Designing a helical minibinder against a DUF4253 protein

The binder covers a surface made mostly of loops, rich in aromatic side chains and dotted with acidic ones, with a helix at one edge. That surface belongs to a DUF4253 domain-containing protein from Pseudanabaena, and the sequence shown may be just one domain of it. The 71-residue binder meets it with its first and third helices. All structures and effects on binding here are computed judgments about a modelled interface, not measurements.

Target sequence: MEDSPSQSQLTQKLAAVRQRSQLQAAQNWLTDIGIPLDACQIFLPNSSAAQALEQWLSQSFPWQYAQIDWQSVPESICVNLSSRDDVALAFSELCQTQQLINPNVNILWFSAHQPTLAMPLQLVKDAIAEIVAQDWDTWIFEPVTGWCVEFHHEGTMCCGISPQR

Starting binder sequence: MNPLEKILAEFLKHAETDAERERLRAEYREFMRRYRVVAETGDYEEMQALVREFKRAQKDIIYEIKQERAQ

Each round makes substitutions in the working design, the best binder so far, and is compared with it.

1. Q: Binder Lys6 grazes the target's Tyr65, and Ile62 rests on its Trp136. What does Lys6Leu/Ile62Trp do? A: The pair is predicted to be very harmful, and the starting design stays. The variant cannot be placed reliably on the target. A second bulky indole may not fit beside target Trp136, though the loss of the lysine could also matter.

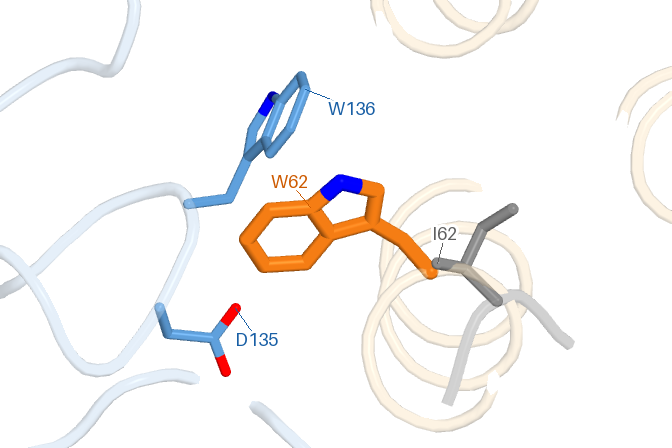
Ile62Trp near target Asp135 and Trp136, with the old side chain gray, the new one orange and target residues blue. Here and below, any dashes link polar atoms that lie close in one sampled model; a bond that most other predictions lack is treated as absent in the text.

2. Q: Binder Arg56 forms a salt bridge with target Glu54 and lies against Phe110. Val51 touches the target's Tyr65 and Ala66, Tyr63 its His113, and Lys6 just reaches its Tyr65. How does Lys6Arg/Val51Leu/Arg56Glu/Tyr63Phe fare? A: It is predicted to diminish binding sharply and is dropped. No dependable binding position emerges. Three substitutions are conservative, so suspicion falls on the charge reversal, which would set an acid against target Glu54.

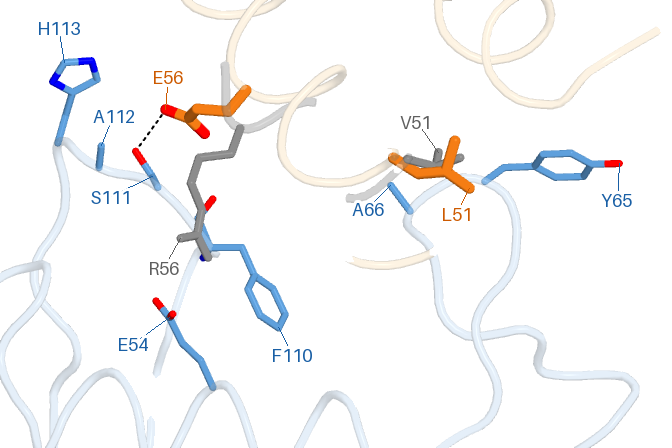
Arg56Glu and Val51Leu with target Glu54, Tyr65, Ala66 and Phe110.

3. Q: Binder Phe11 and His14 both lean on target Trp136, while Arg56 pairs with the target's Glu54 and Tyr63 meets its His113. What follows from Phe11Ala/His14Asp/Arg56Leu/Tyr63Ile? A: The prediction is a large loss of binding, so nothing is kept. The binder sits differently: Ala11 has no stable partner, Asp14 meets target Ala112, Leu56 moves to target Trp136 and His153, and Ile63 to target Ala66, Phe110 and Trp139. Losing three rings and a salt bridge probably removes what fixed the original orientation.

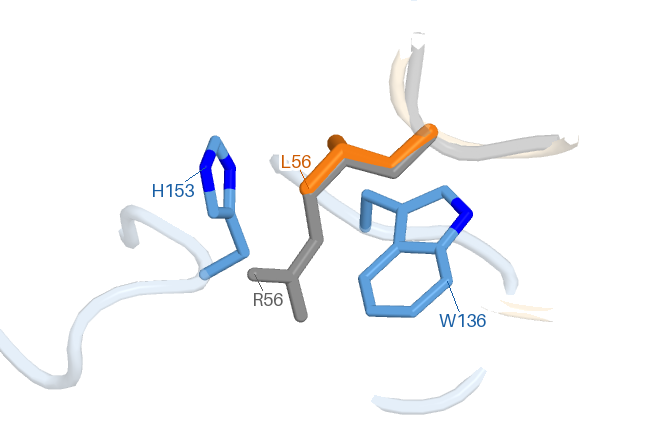
Arg56Leu with target Trp136 and His153, the two designs superimposed.

4. Q: Binder Arg52 stretches across target Ser58, Trp63 and Ala66. Pro3 touches the target's Tyr65, Arg56 its Glu54 and Phe110, and Ile62 its Trp136. What about Pro3Ala/Arg52Ser/Arg56Ala/Ile62Leu? A: This set is predicted to be strongly harmful and is discarded. The modelled complex becomes uncertain. Serine and alanine are likely too short to cover the surface that the arginines reach.

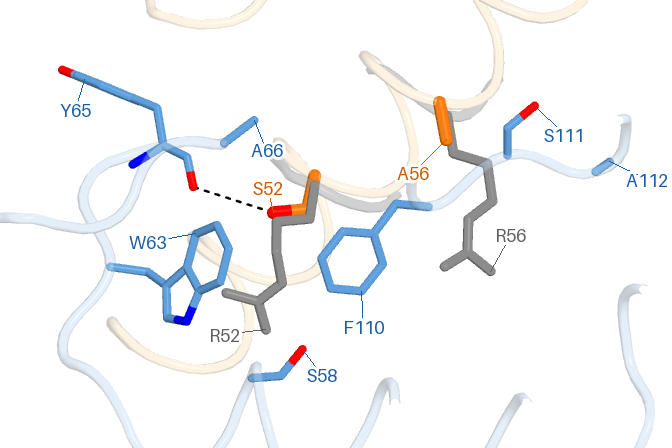
Arg52Ser and Arg56Ala with target Ser58, Trp63, Ala66 and Phe110.

5. Q: Binder Tyr44 hydrogen-bonds to the backbone of target Trp63, and Arg56 bridges to target Glu54. How does Tyr44Phe/Arg56Val compare? A: Predicted binding falls steeply, leaving the working design unchanged. There is no trustworthy arrangement to inspect. Phenylalanine lacks the hydroxyl and valine the charge, so either missing polar link could be responsible.

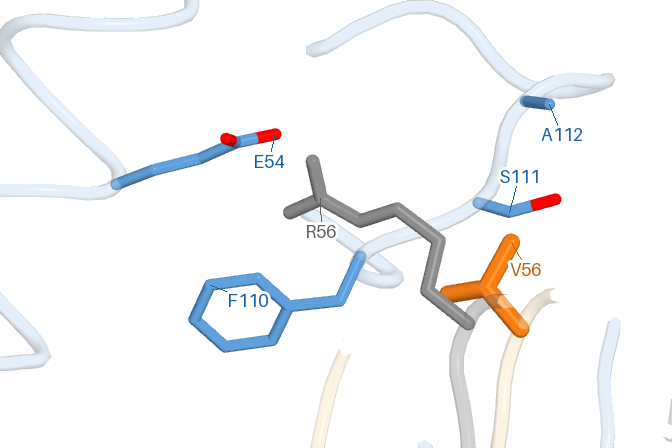
Arg56Val with target Glu54, Phe110, Ser111 and Ala112.

6. Q: Binder Glu10 lies against target His153, and Arg56 against target Glu54 and Phe110. What is the effect of Glu10Ser/Arg56Ile? A: It is predicted to diminish binding greatly and is set aside. The binder's position is left in doubt. Isoleucine could offer the target's Phe110 a nonpolar surface but cannot pair with its Glu54, and the shorter Ser10 may add to the loss.

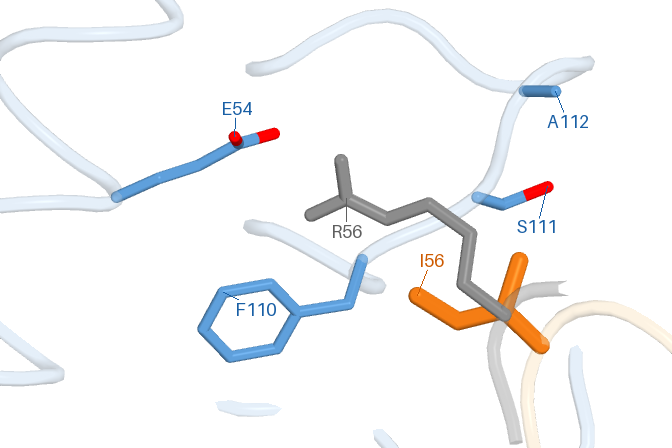
Arg56Ile with target Glu54, Phe110, Ser111 and Ala112.

7. Q: Binder His14 touches target Trp136, Tyr44 bonds to the target's Trp63 backbone, Arg52 spans its Ser58, Trp63 and Ala66, and Tyr63 meets its His113. What comes of His14Gln/Tyr44Leu/Arg52Ile/Tyr63Val? A: The combination is predicted to be harmful, though less so than the earlier ones, and is not kept. The binder shifts: Gln14 meets target Ala112, Leu44 has no lasting contact, Ile52 only brushes target Trp136, and Val63 lands on target Ala66 and Phe110. Weakening the hold around target Trp63 may let it slide.

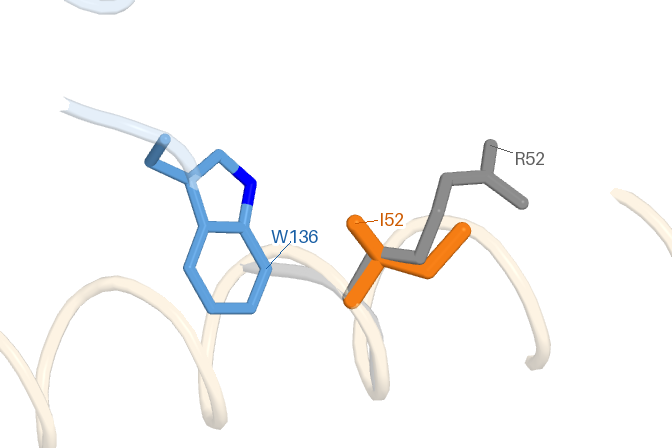
Arg52Ile with target Trp136, the two designs superimposed.

8. Q: Binder Gln48 rests on target Trp63, Val51 on target Tyr65 and Ala66, and Asp60 on target His113, while Ala9 has no regular partner. What does Ala9Gln/Gln48Glu/Val51Ala/Asp60Ser bring? A: It is predicted to boost binding and becomes the working design. Glu48 lies against the target's Trp63 and Gln64 and hydrogen-bonds to the backbone of its Tyr65 and Ala66. Ala51 just skims target Ala66, Ser60 hydrogen-bonds to target His113, and Gln9 stays out of contact. A carboxylate suits backbone NH groups, and the smaller alanine may give that loop room, but no substitution can be credited alone. The gain comes despite binder Glu10 now sitting near the like-charged target Glu154.

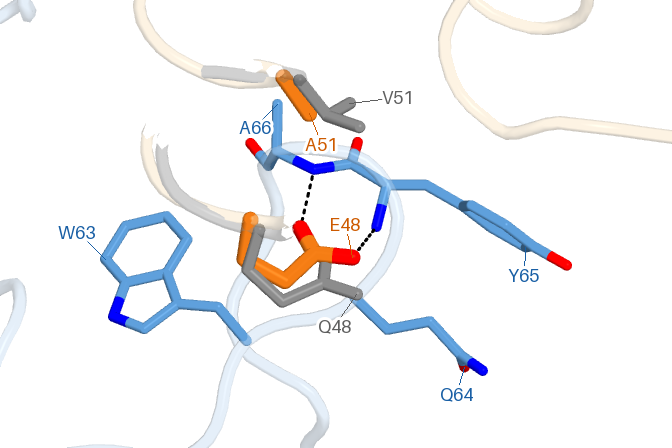
Gln48Glu and Val51Ala with target Trp63, Gln64, Tyr65 and Ala66.

9. Q: Binder Glu10 is close to target Glu154, and Glu48 bonds to the backbone of target Tyr65 and Ala66. How does Glu10Asp/Glu48Arg do? A: A large drop in binding is predicted, so both glutamates stay. The variant finds no reliable seat. Arginine's side chain donates hydrogen bonds and probably cannot replace an acceptor at this loop, while Asp10 keeps the negative charge.

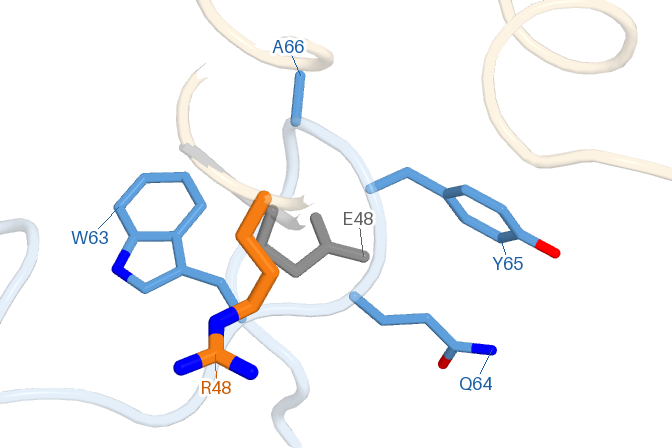
Glu48Arg with target Trp63, Gln64, Tyr65 and Ala66.

10. Q: Binder Ala51 skims target Ala66, while Arg56 pairs with target Glu54 and lies along Phe110 and Ser111. What happens with Ala51Glu/Arg56Lys? A: The change is predicted to be very harmful and is rejected. How the variant would dock is unclear. Lysine keeps the charge but lacks arginine's reach and flat guanidinium group. Equally, Glu51 may crowd the target loop and repel the binder's own Glu48.

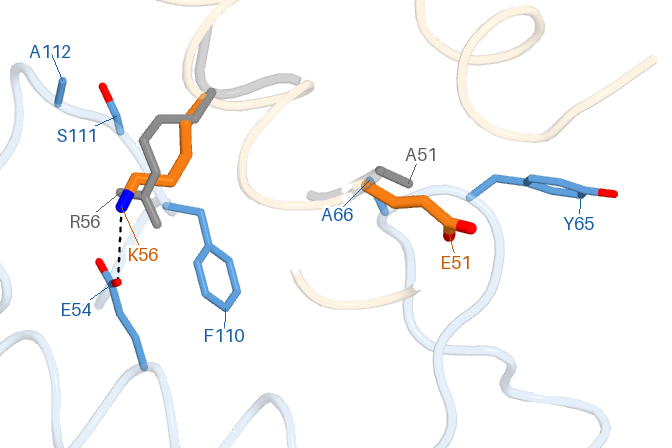
Arg56Lys and Ala51Glu with target Glu54, Tyr65, Ala66 and Phe110.

11. Q: Binder His14 sits against target Trp136, and Tyr63 against target His113. What does His14Val/Tyr63Leu do? A: It is predicted to diminish binding severely, and both residues are retained. No firm placement results. Each substitution trades a ring for a branched aliphatic group, which may match the target's flat rings less well.

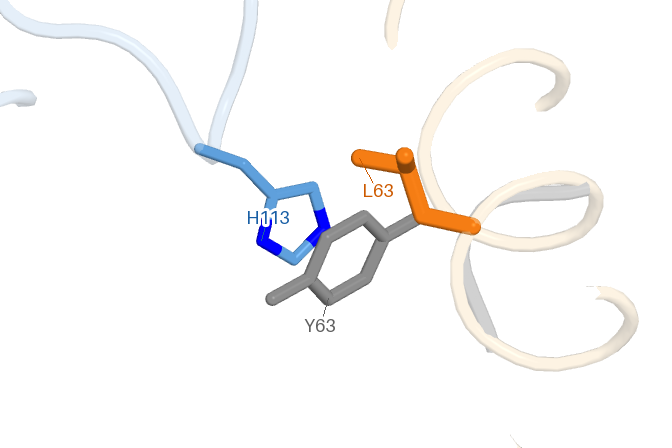
Tyr63Leu with target His113, the two designs superimposed.

12. Q: Binder Phe11 contacts target Trp136, while Lys55 touches target Ala66 and forms a salt bridge with Asp137. How does Phe11Ala/Lys55Phe turn out? A: The pair is predicted to be highly harmful and is not adopted. Ala11 still touches target Trp136, as does binder Glu10 now, and Phe55 lies on target Ala66 and Trp136. However, the salt bridge is gone, binder Lys6 leaves target Tyr65, and binder Glu48 loses the target's Gln64 and its bond to the Ala66 backbone. The added nonpolar contact apparently cannot repay these losses.

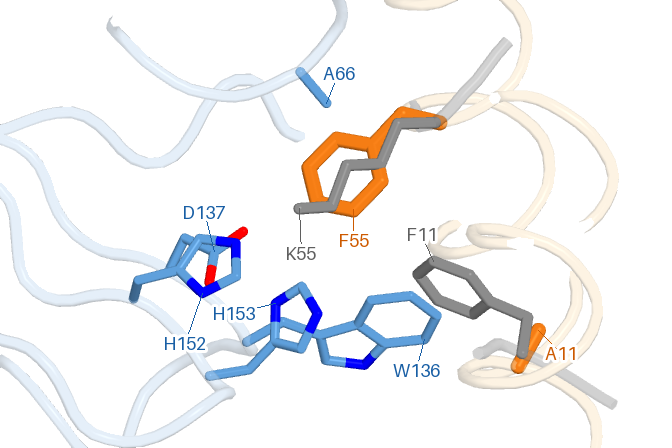
Lys55Phe and Phe11Ala with target Ala66, Trp136, Asp137 and His153.

13. Q: Binder Lys55 pairs with target Asp137, and Ser60 hydrogen-bonds to target His113. What results from Lys55Asp/Ser60Glu? A: Binding is predicted to suffer badly, and the working design stands. The complex is too uncertain to read. Asp55 would likely repel target Asp137, and glutamate may be too long to reproduce the serine's bond.

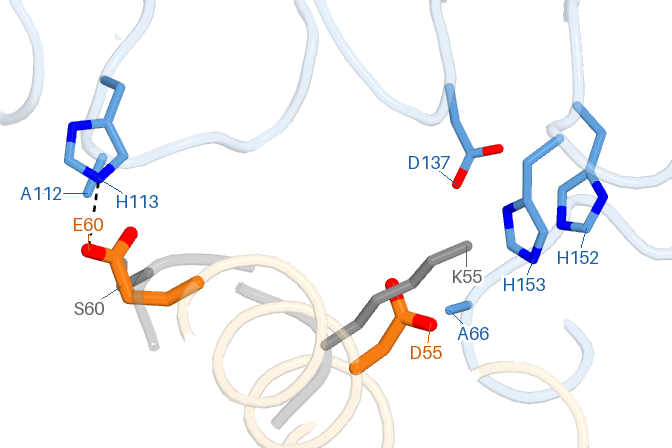
Lys55Asp and Ser60Glu with target Ala66, His113, Asp137 and His153.

14. Q: Binder Pro3 and Phe11 touch target Tyr65 and Trp136, respectively, while Lys55 and Arg56 pair with target Asp137 and Glu54. What about Pro3Phe/Phe11Ile/Lys55Glu/Arg56Met? A: The set is predicted to diminish binding heavily and is dropped. The binder has no well-defined position. Removing both positive charges and adding an acid plausibly works against this acidic surface, whatever the other substitutions do.

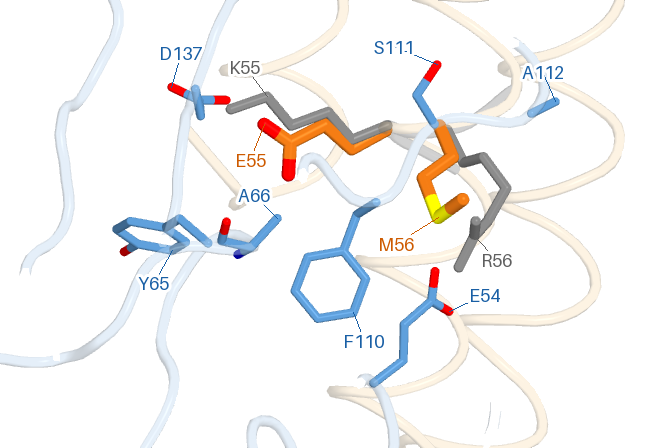
Lys55Glu and Arg56Met with target Glu54, Ala66, Phe110 and Asp137, the two designs superimposed.

15. Q: Binder Arg52 now hydrogen-bonds to target Ser58 and lies across Trp63, Ala66 and Phe110. Pro3 meets the target's Tyr65, Phe11 its Trp136, and Ser60 its His113. How does Pro3Asn/Phe11Leu/Arg52Lys/Ser60Arg fare? A: It is predicted to be very harmful, so none of it carries forward. The docking is unreliable. Lysine may not match arginine's combination of bonding and broad packing, and Arg60 may be too bulky, but the causes cannot be separated.

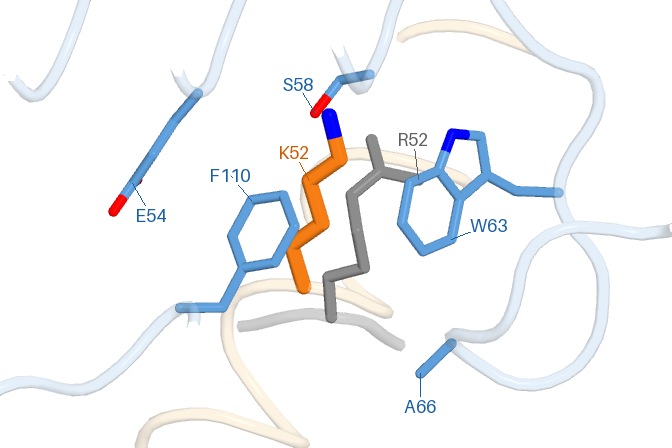
Arg52Lys with target Ser58, Trp63, Ala66 and Phe110, the two designs superimposed.

16. Q: Binder Tyr44 rests on target Trp63 and bonds to its backbone, whereas binder Lys66 makes no lasting target contact. What is the effect of Tyr44His/Lys66Glu? A: The pair is predicted to be helpful and joins the working design. His44 keeps the backbone hydrogen bond, which a ring nitrogen can supply, although the packing is lost. Glu66 remains out of contact. These contacts do not explain the gain, and either substitution could account for it.

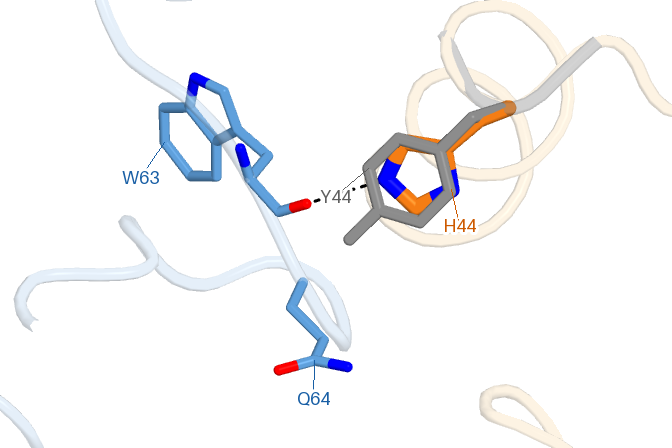
Tyr44His with target Trp63 and Gln64.

17. Q: Binder Pro3 touches target Tyr65, His44 bonds to the target's Trp63 backbone, Arg52 spans its Ser58, Trp63, Ala66 and Phe110, and Tyr63 meets its His113. What does Pro3Trp/His44Tyr/Arg52Val/Tyr63Gln do? A: A major loss of binding is predicted, and the variant is discarded. Its placement is unresolved. Tyr44 was tolerated in earlier working designs, so likelier causes are the short Val52, the bulky Trp3 or the missing ring at binder position 63.

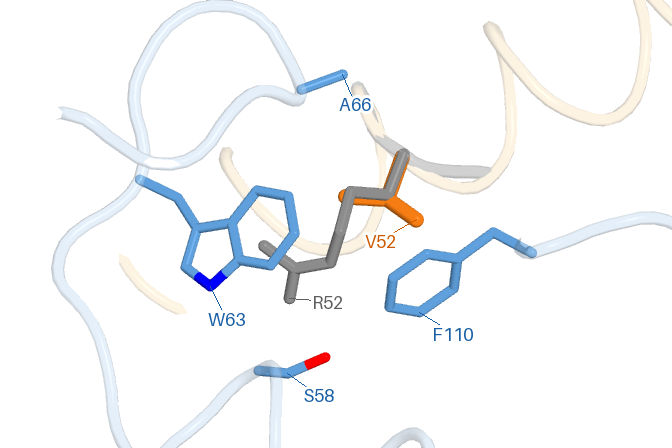
Arg52Val with target Ser58, Trp63, Ala66 and Phe110, the two designs superimposed.

18. Q: Binder Lys59 bonds to the backbone of target Trp109 and Phe110, pairs with Asp135 and lies on Trp136. Phe11 also meets target Trp136, Met1 grazes target Tyr65, and Ile7 grazes target Tyr65 and Ala66. What follows from Met1Arg/Ile7Met/Phe11Arg/Lys59Phe? A: It is predicted to be strongly harmful and is not kept. No credible complex emerges. Phenylalanine can make none of the lysine's polar links, and Arg11 would bring charge into a nonpolar contact, so either could be costly.

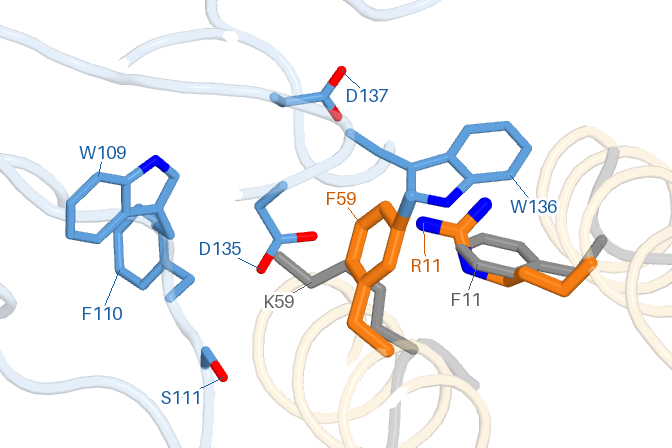
Lys59Phe and Phe11Arg with target Trp109, Phe110, Asp135 and Trp136.

19. Q: Binder Ile7 brushes target Tyr65 and Ala66, Phe11 and His14 lean on target Trp136, and Arg56 meets target Glu54, Phe110 and Ser111. How does Ile7Val/Phe11Ile/His14Met/Arg56Val compare? A: It is predicted to diminish binding markedly, and the working design holds. Val7, Ile11 and Met14 keep the same partners, and Val56 touches target Phe110, Ser111 and Ala112. The salt bridge to target Glu54 disappears, however, and binder Lys55 slips off target Ala66. Nonpolar contact alone seems a poor replacement for the charge pair and the rings.

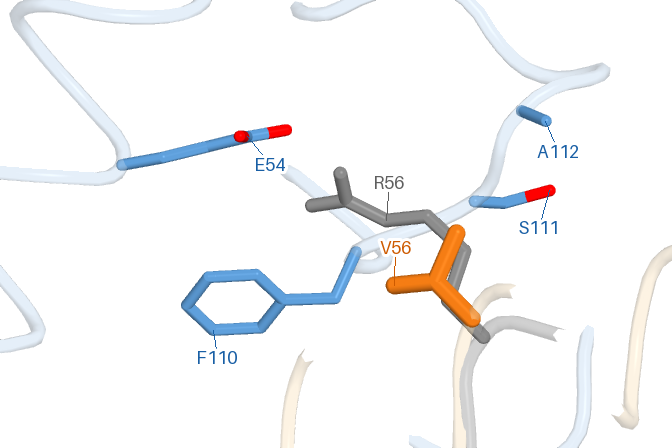
Arg56Val with target Glu54, Phe110, Ser111 and Ala112.

The best design overall comes from round 16 and carries Ala9Gln/Tyr44His/Gln48Glu/Val51Ala/Asp60Ser/Lys66Glu. It is predicted to bind better than the start, with a confidently modelled interface.

Final binder sequence: MNPLEKILQEFLKHAETDAERERLRAEYREFMRRYRVVAETGDHEEMEALAREFKRAQKSIIYEIEQERAQ

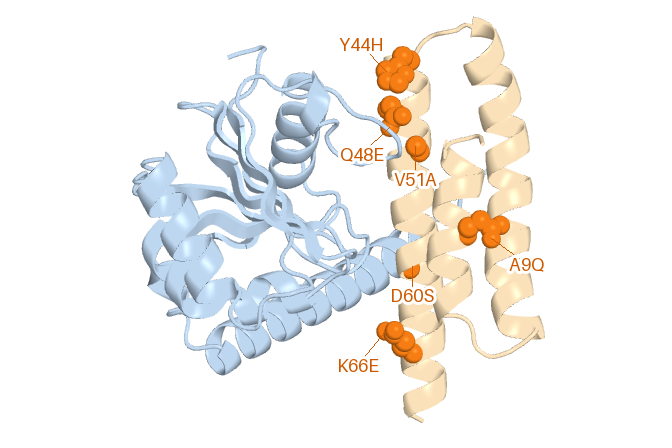
The final complex, with the target pale blue, the binder pale orange and side chains that differ from the start as orange spheres.

What does this target want from a binder? Since substitutions always came in groups, the preferences are inferred. The predictions favor long, positive side chains on the third helix: Arg52 across the target's Ser58, Trp63 and Phe110, Lys55 at its Asp137, Arg56 at its Glu54, and Lys59 at its Asp135 and nearby backbone. They also favor well-placed hydrogen-bonding groups, with binder His44 and Glu48 reaching the backbone of the target loop from Trp63 to Ala66, a small Ala51 alongside, and Ser60 at target His113. Binder Phe11, His14 and Ile62 supply rings and nonpolar bulk against target Trp136, while Tyr63 covers target His113 and Pro3 meets target Tyr65. The predictions disfavor acids at binder positions 55 and 56, short or nonpolar replacements for the four basic residues, and the loss of the rings facing the target's Trp136 and His113. Even lysine in place of either arginine appears only in designs predicted to bind far more weakly.